# Side-chain replacements in a minibinder against a Bacillota thioesterase domain protein

A lone glutamate stood out in the otherwise largely uncharged binding site of the target, a thioesterase domain-containing protein from Bacillota. It sat on a helix, among nonpolar side chains and beside a strand whose backbone was available for pairing.

Target sequence: MNMIDQLNITDFQVFTDENSDKSVSKIYKFSSKMILSDFHAQPHGFLNGGASLALAEITAGMASNAIGSSQYFALGQSISANHLNSKKCEGFVNACGLLLKNGKRNHVWEIKITDENETLISQITVVNALVPQKNSDK

Starting minibinder, 66 residues: SDEDKVSPLVLLFVEHIKERLRAFREEFGDLPDSFRFVINYVDEEPGYTVNVVINGEDVEITVEEH

Here is the predicted structure of the unmutated complex.
């Protein structure tokens, strides 16, 4: 079974906000969408929290790798989630990430999973370890 | 065991993480011996806290009811 194909993750993009103060570091964000099907359902027909975990972990990994641009590989280290509201397993959810820490050795992402009306479904934190490319340092 | 209290989709996600870690070690070599993947989540009903620690092929699952 190919979990990634069945998750139906689409519309992934990484972007930055232009800040009013040029002296501060760039603020990285990402967005993506997950189209829901029976694959995502728990037994009572609501979105399974495990699908939200997978969405957040996969998209945060993609975002960290895009930011690194071959300087490092982002390897997931932890994921923590609060599932705040139920969502019927139909339509879609959005995943919106905010890079809270752009560290030398890790990234800390805050990811909000929202429904079609921007109601918060889950709040998720992903920590990625940044593993340097062997031929890129020193 | 506590494994029975975790949804099949979460278990599938755990297997995905194990495969990724295995593939990484095979391609790029050593990770620190202490490296592990930690999953922690709170389910609102019936008020479960679930912790999964993945250390290579070893998976520890702890479920705590509130």

All structures and binding effects described here were computed rather than measured, so however plausible, they remain predictions.

In the starting model, R20 on the binder's first helix formed a salt bridge with that glutamate, target E57. The rest of the helix covered mostly nonpolar surface, while the binder's first strand and the following loop paired with the target backbone from Q77 to H83. Each mutant was compared with the baseline, meaning the best design up to that point.

## F37Q

When F37Q was introduced, the predicted verdict for binding was severe impairment. On the binder's first strand, F37 had rested against target E57, G76, Q77 and I79. Glutamine reached only G76, and its hydrogen bond to that backbone apparently could not repay the loss of a broad nonpolar ring. The replacement was dropped.

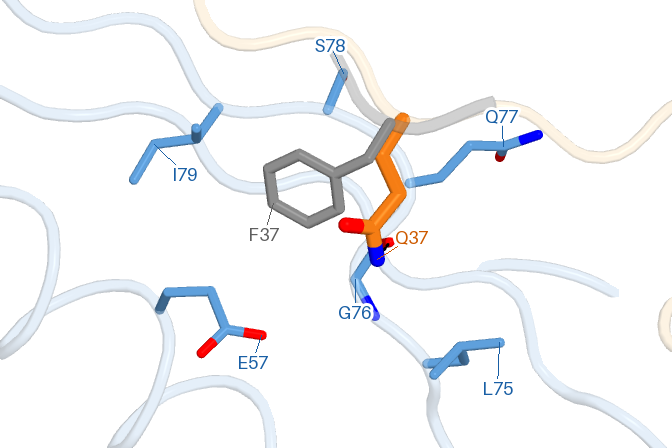
F37Q near target E57, G76, Q77 and I79, with the old side chain gray, the new one orange and target residues blue. These views use one predicted model apiece and draw its polar contacts as dashes; only those that persist from model to model count as bonds in the text.

## L9F+F13H+F28V

Set against the baseline, the L9F+F13H+F28V mutant was predicted to bind far more weakly. All three replacements lay in the first helix. F9 traded target H40 for L7 and F39, while H13 and V28 kept their predecessors' partners. Binder F24 lost target V131, and binder F37 lost target E57 and Q77. A more polar ring at 13 and less bulk at 28 may have loosened the fit, but no single cause was isolated. The baseline stood.

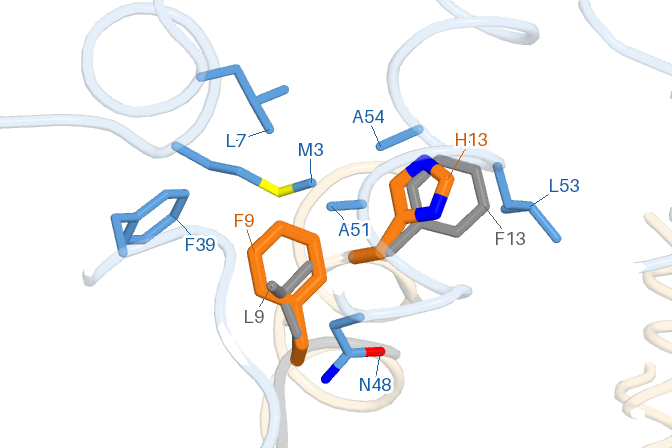
L9F and F13H among target M3, L7, F39, N48 and L53.

## F35I+F37M+N40V

For F35I+F37M+N40V, modelled affinity was greatly diminished. In the baseline strand, F35 had touched target L75, F37 had covered the patch around target G76, and N40 had paired with target I79 and A81. The mutant could not be placed reliably on the target, so there were no new contacts to explain the result. It was discarded.

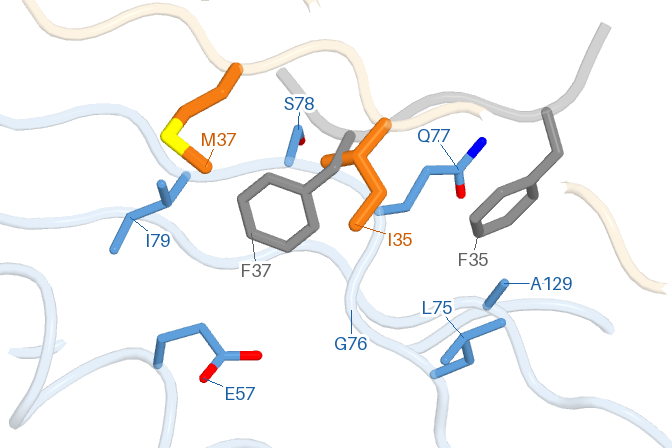
F37M and F35I, with the mutant laid onto the earlier design's pose, near target E57, L75, G76 and I79.

## L9T+R36Y

The L9T+R36Y mutant was expected to bind about as well as the baseline. In the helix, T9 gave up target H40 but hydrogen-bonded to target N48. In the strand, R36 had only grazed target Q77, whereas Y36, in a shifted pose, paired with the backbone of target Q77 and I79 and leaned on S78. Binder L21 and F35 both left target L75, so gains and losses may have cancelled. Neither replacement was kept.

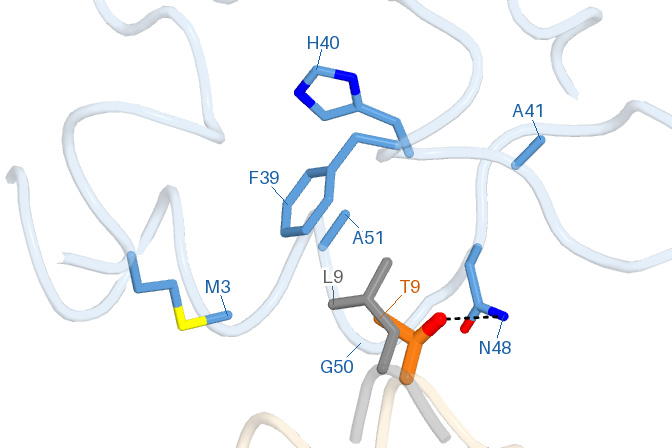
L9T beside target H40, N48, G50 and A51.

## H16Y

With H16Y in place, the computed verdict for binding was improvement. Histidine at this helix position had lain against target M3 and I4. Tyrosine held both and also reached target I58, suggesting that the longer aromatic side chain covered more of this nonpolar patch. The mutant became the baseline.

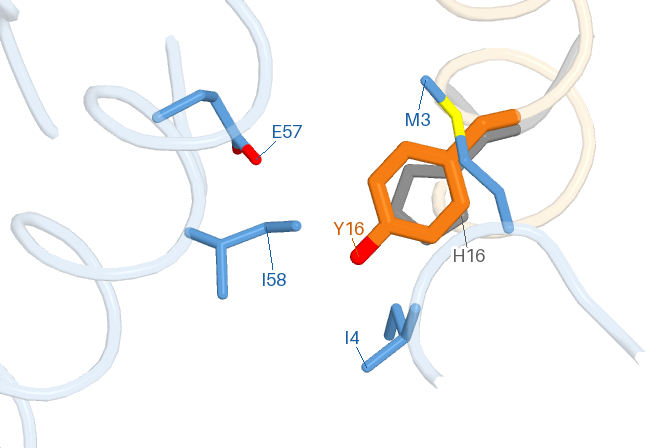
H16Y with target M3, I4, E57 and I58.

## S7E+D33E+V38T

Compared with the new baseline, S7E+D33E+V38T bound far more weakly in the prediction. Loop residue S7 had hydrogen-bonded to target N48, which E7 merely brushed. V38 had paired with the backbone of target Q77 and I79, but T38 hardly reached I79. Loop position 33 had no stable partner before or after. The lost hydrogen bonds plausibly mattered, though which replacement disturbed the strand was unclear. None was retained.

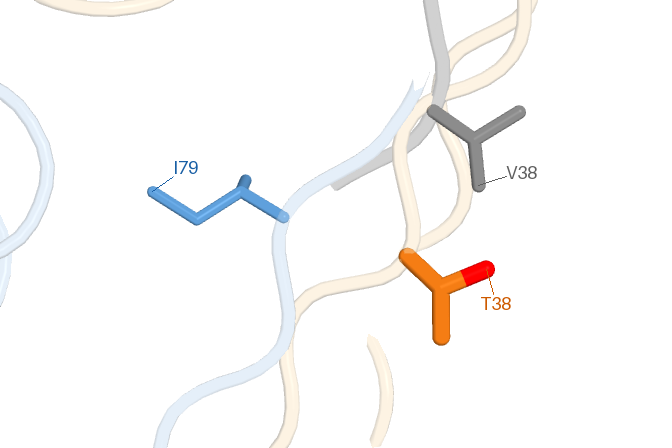
V38T near target I79, with the old binder laid onto the new pose.

## F13W+Y16D+I39V

The predicted affinity of F13W+Y16D+I39V fell far below the baseline's. In the helix, W13 kept its neighbours and added a hydrogen bond to target E57, while D16 lost target I4 and I58, holding only M3. Strand residue V39 still met target I79. A short, charged aspartate on a nonpolar patch near E57 was a reasonable suspect, although the bulky tryptophan could also have contributed. The baseline was unchanged.

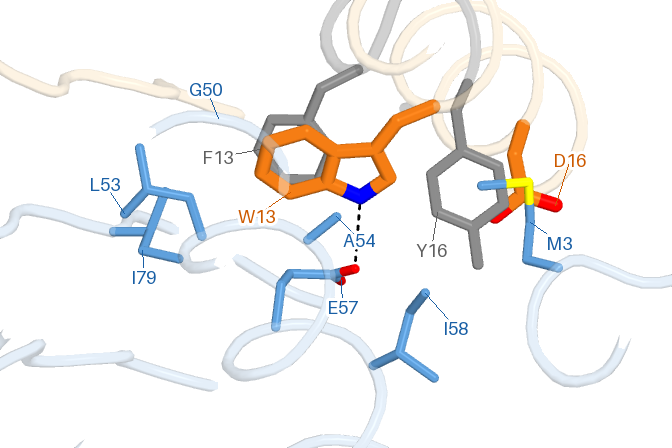
F13W and Y16D facing target M3, L53, A54, E57 and I58.

## R36E

The R36E mutant was expected to bind the target worse. Arginine and glutamate alike made only glancing contact with target Q77 from this strand position, so the contacts did not explain the decline. A longer-range effect of the negative charge was possible. R36 stayed.

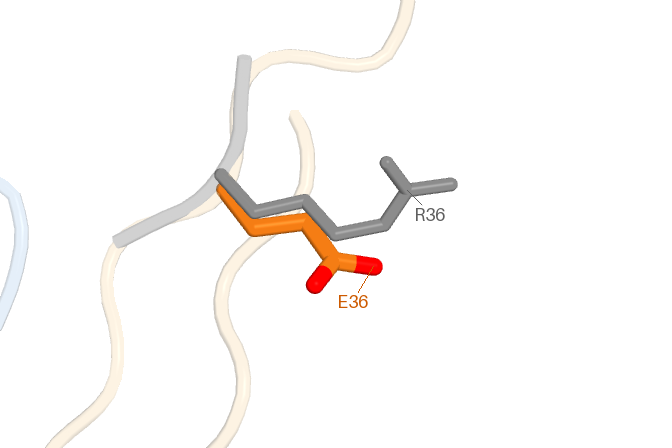
R36E, with no target residue close enough to be drawn.

## L9V+F37S+Y41V

Introducing L9V+F37S+Y41V brought a predicted impairment of binding. Helix residue V9 exchanged target G50 for F39. In the strand, S37 kept only target Q77, hydrogen-bonding to its backbone, and V41 held target L53 but lost A81. The pose moved, and binder R20 lost its salt bridge to target E57. Three smaller side chains probably left the interface less well filled, and the mutant was set aside.

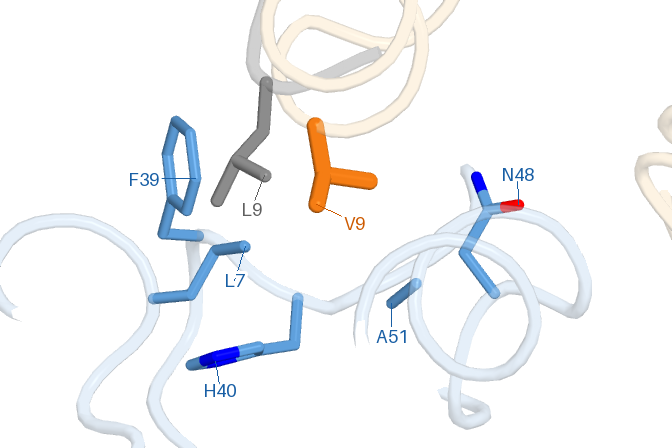
L9V near target F39, H40, N48 and A51, with the old binder laid onto the new pose.

## D33L+I39Q

Versus the baseline, the D33L+I39Q mutant was modelled as binding more tightly. Loop residue D33 had lacked a steady partner, whereas leucine settled against target L75, a natural nonpolar match. In the strand, I39 had touched target I79, while Q39 lay against target L53 and hydrogen-bonded to H83 and the backbone of G50.

The pose also shifted, moving the strand pairing along by two residues. Binder R36 now paired with target Q77 and I79, and binder V38 with target I79 and A81. Binder F35 left target L75 for the patch that F37 had occupied. The two replacements could not be credited separately, and both entered the baseline.

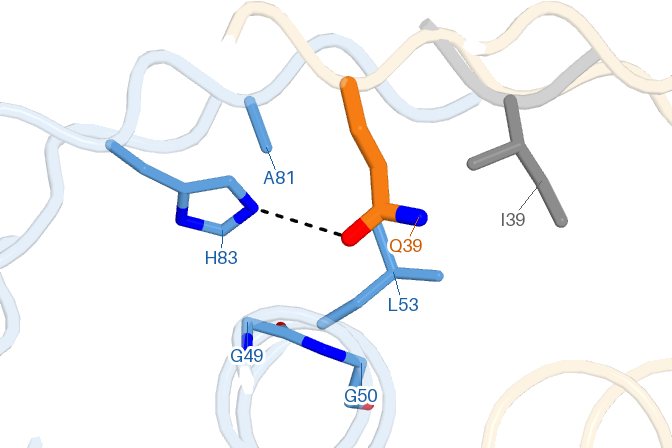
I39Q among target G50, L53 and H83, with the old binder laid onto the new pose.

## R36S+V38T+V42L

For R36S+V38T+V42L, computed affinity improved over the baseline. Strand residues S36 and T38 preserved the existing backbone hydrogen bonds to target Q77, I79 and A81. In the following loop, L42 kept valine's contacts with target H83 and L84 and extended to N82. That extra reach offered the simplest explanation, although V42L was not tested alone. All three were carried forward.

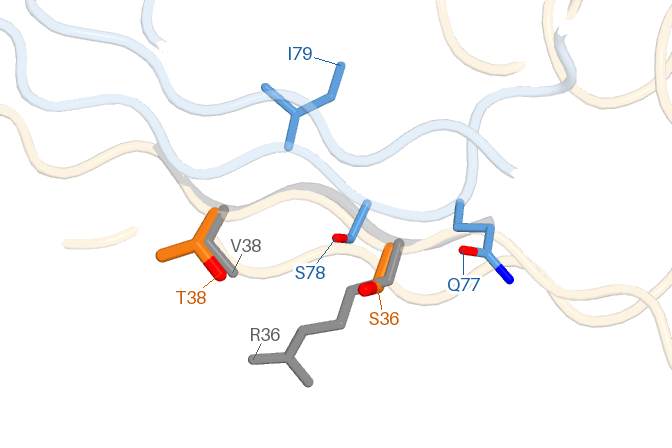
R36S and V38T alongside target Q77, S78 and I79.

## L12A+S36R

The L12A+S36R mutant and the baseline were predicted to bind about equally. Helix residue L12 had covered target M3 and F39, whereas alanine scarcely met M3. R36 maintained the strand pairing and added contact with target S78. Either both effects were small or they offset each other. The baseline kept L12 and S36.

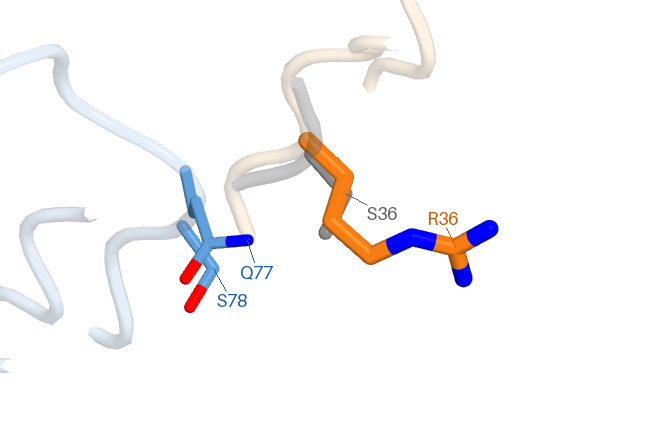
S36R next to target Q77 and S78.

## T38V

When T38V was introduced, the computed verdict for binding was essentially no change. Valine made the same backbone hydrogen bonds to target I79 and A81 and also touched S80. Both side chains are beta-branched and suit a strand, so the threonine hydroxyl had probably contributed little to the earlier gain. T38 remained.

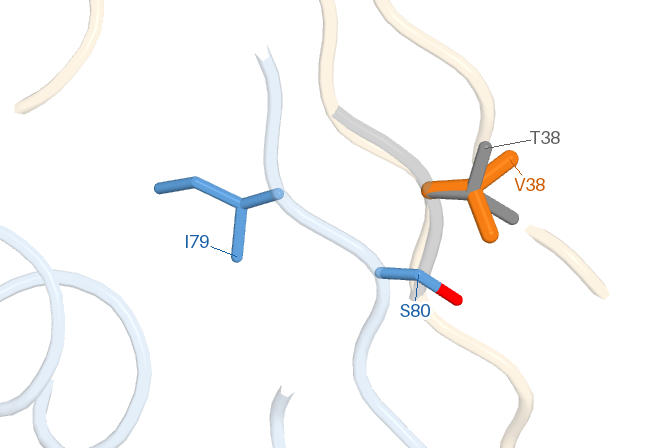
T38V next to target I79 and S80.

## R20W+F35M

Relative to the baseline, R20W+F35M was predicted to bind more weakly. Helix residue R20 had formed the salt bridge with target E57 and a hydrogen bond to the backbone of A74. Tryptophan made neither and rested on target L75. Strand residue F35 had spanned target E57, G76, Q77 and I79, but methionine retained only G76. Losing either the charge pair or the ring's coverage could have accounted for the decline. Both replacements were rejected.

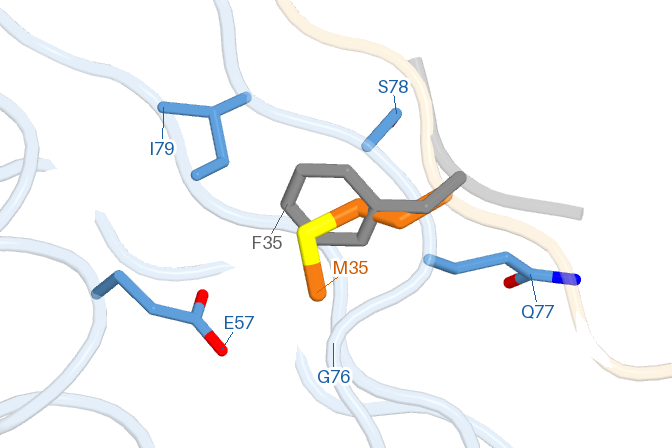
F35M over target E57, G76, Q77 and I79.

## F35I+T38L

With F35I+T38L, the baseline's modelled affinity was roughly retained. I35 kept target Q77 and picked up L75, giving up E57, G76 and I79. L38 preserved the backbone pairing with target I79 and A81. An aromatic ring at strand position 35 therefore seemed dispensable, at least alongside L38. The baseline did not change.

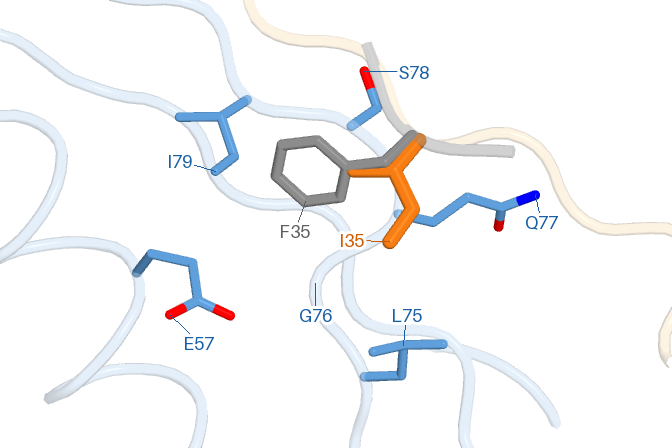
F35I near target E57, L75, Q77 and I79.

## L9H+L42T

The L9H+L42T mutant was expected to bind worse than the baseline. Helix residue H9 hydrogen-bonded to the backbone of target F39 and still touched N48, but lost G50 and A51. Loop residue T42 added a hydrogen bond to the backbone of target H83 while losing N82 and L84. Taken together, the new polar bonds apparently did not make up for the leucines' packing. Both leucines stayed.

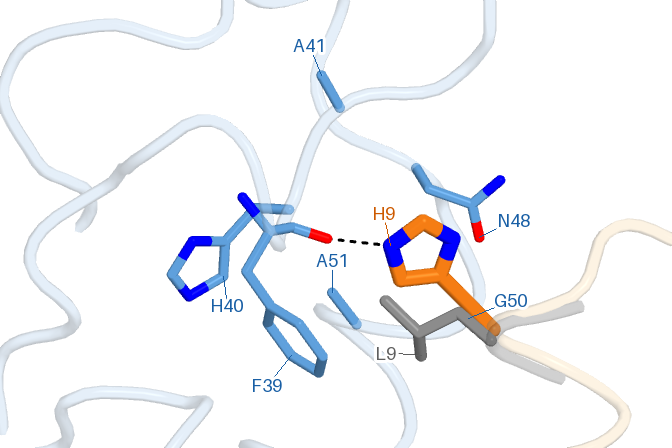
L9H among target F39, N48, G50 and A51.

## S36F

With S36F introduced, the predicted verdict for binding was no appreciable change. Phenylalanine kept the backbone pairing with target Q77 and I79 and lay against S78. As with arginine, that added contact seemed to be worth little, suggesting that this strand position worked mainly through its backbone. S36 was kept.

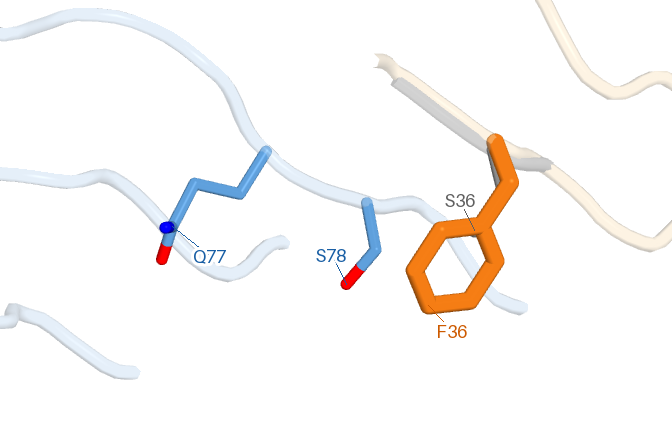
S36F beside target Q77 and S78.

## H16Y+D33L+R36S+V38T+I39Q+V42L

The best design overall carried these six replacements. It was predicted to bind far better than the starting minibinder, and its interface was modelled with confidence.

Final sequence: SDEDKVSPLVLLFVEYIKERLRAFREEFGDLPLSFSFTQNYLDEEPGYTVNVVINGEDVEITVEEH

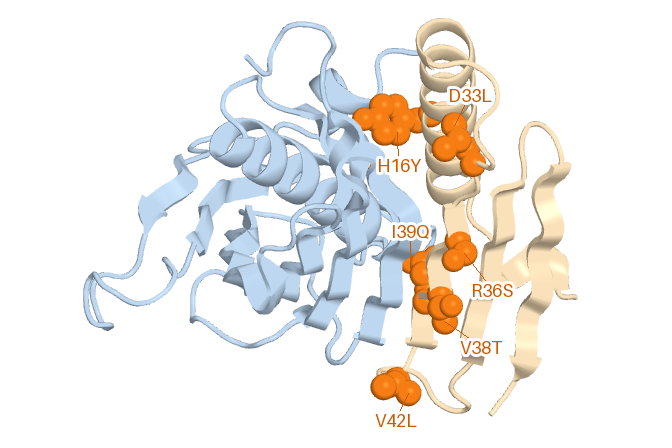
The whole final complex, with the target pale blue, the binder pale orange and side chains that differ from the start as orange spheres.

Along the binder's first helix, the predictions favored a broad nonpolar face. L9 lay by target F39, G50 and A51, F13 by target L53 and A54, and L21, F24 and F28 over the patch formed by target F73, L75 and V131, joined there by loop residue L33. Tyrosine at 16, reaching target I58, was the only gain traced to a single replacement. R20 supplied the counter-charge for target E57.

Along the strand, the predictions favored backbone pairing from binder positions 36, 38, 40 and 42 to target Q77 through H83. Side chains mattered little at 36, which accepted serine, arginine or phenylalanine, or at 38, which accepted threonine, valine or leucine in the final pose. The best design also had large nonpolar residues at 35 and 37, a glutamine at 39 hydrogen-bonded to target H83, and a leucine at 42 against target N82 and L84.

The clearest choices to avoid were glutamine at 37 and glutamate at 36, both tested before the pairing shifted. Combined replacements also argued, less directly, against removing R20, placing acidic residues at 7 or 16, or making both 9 and 42 polar. A new hydrogen bond seldom rescued predicted binding when it came at the cost of nonpolar packing.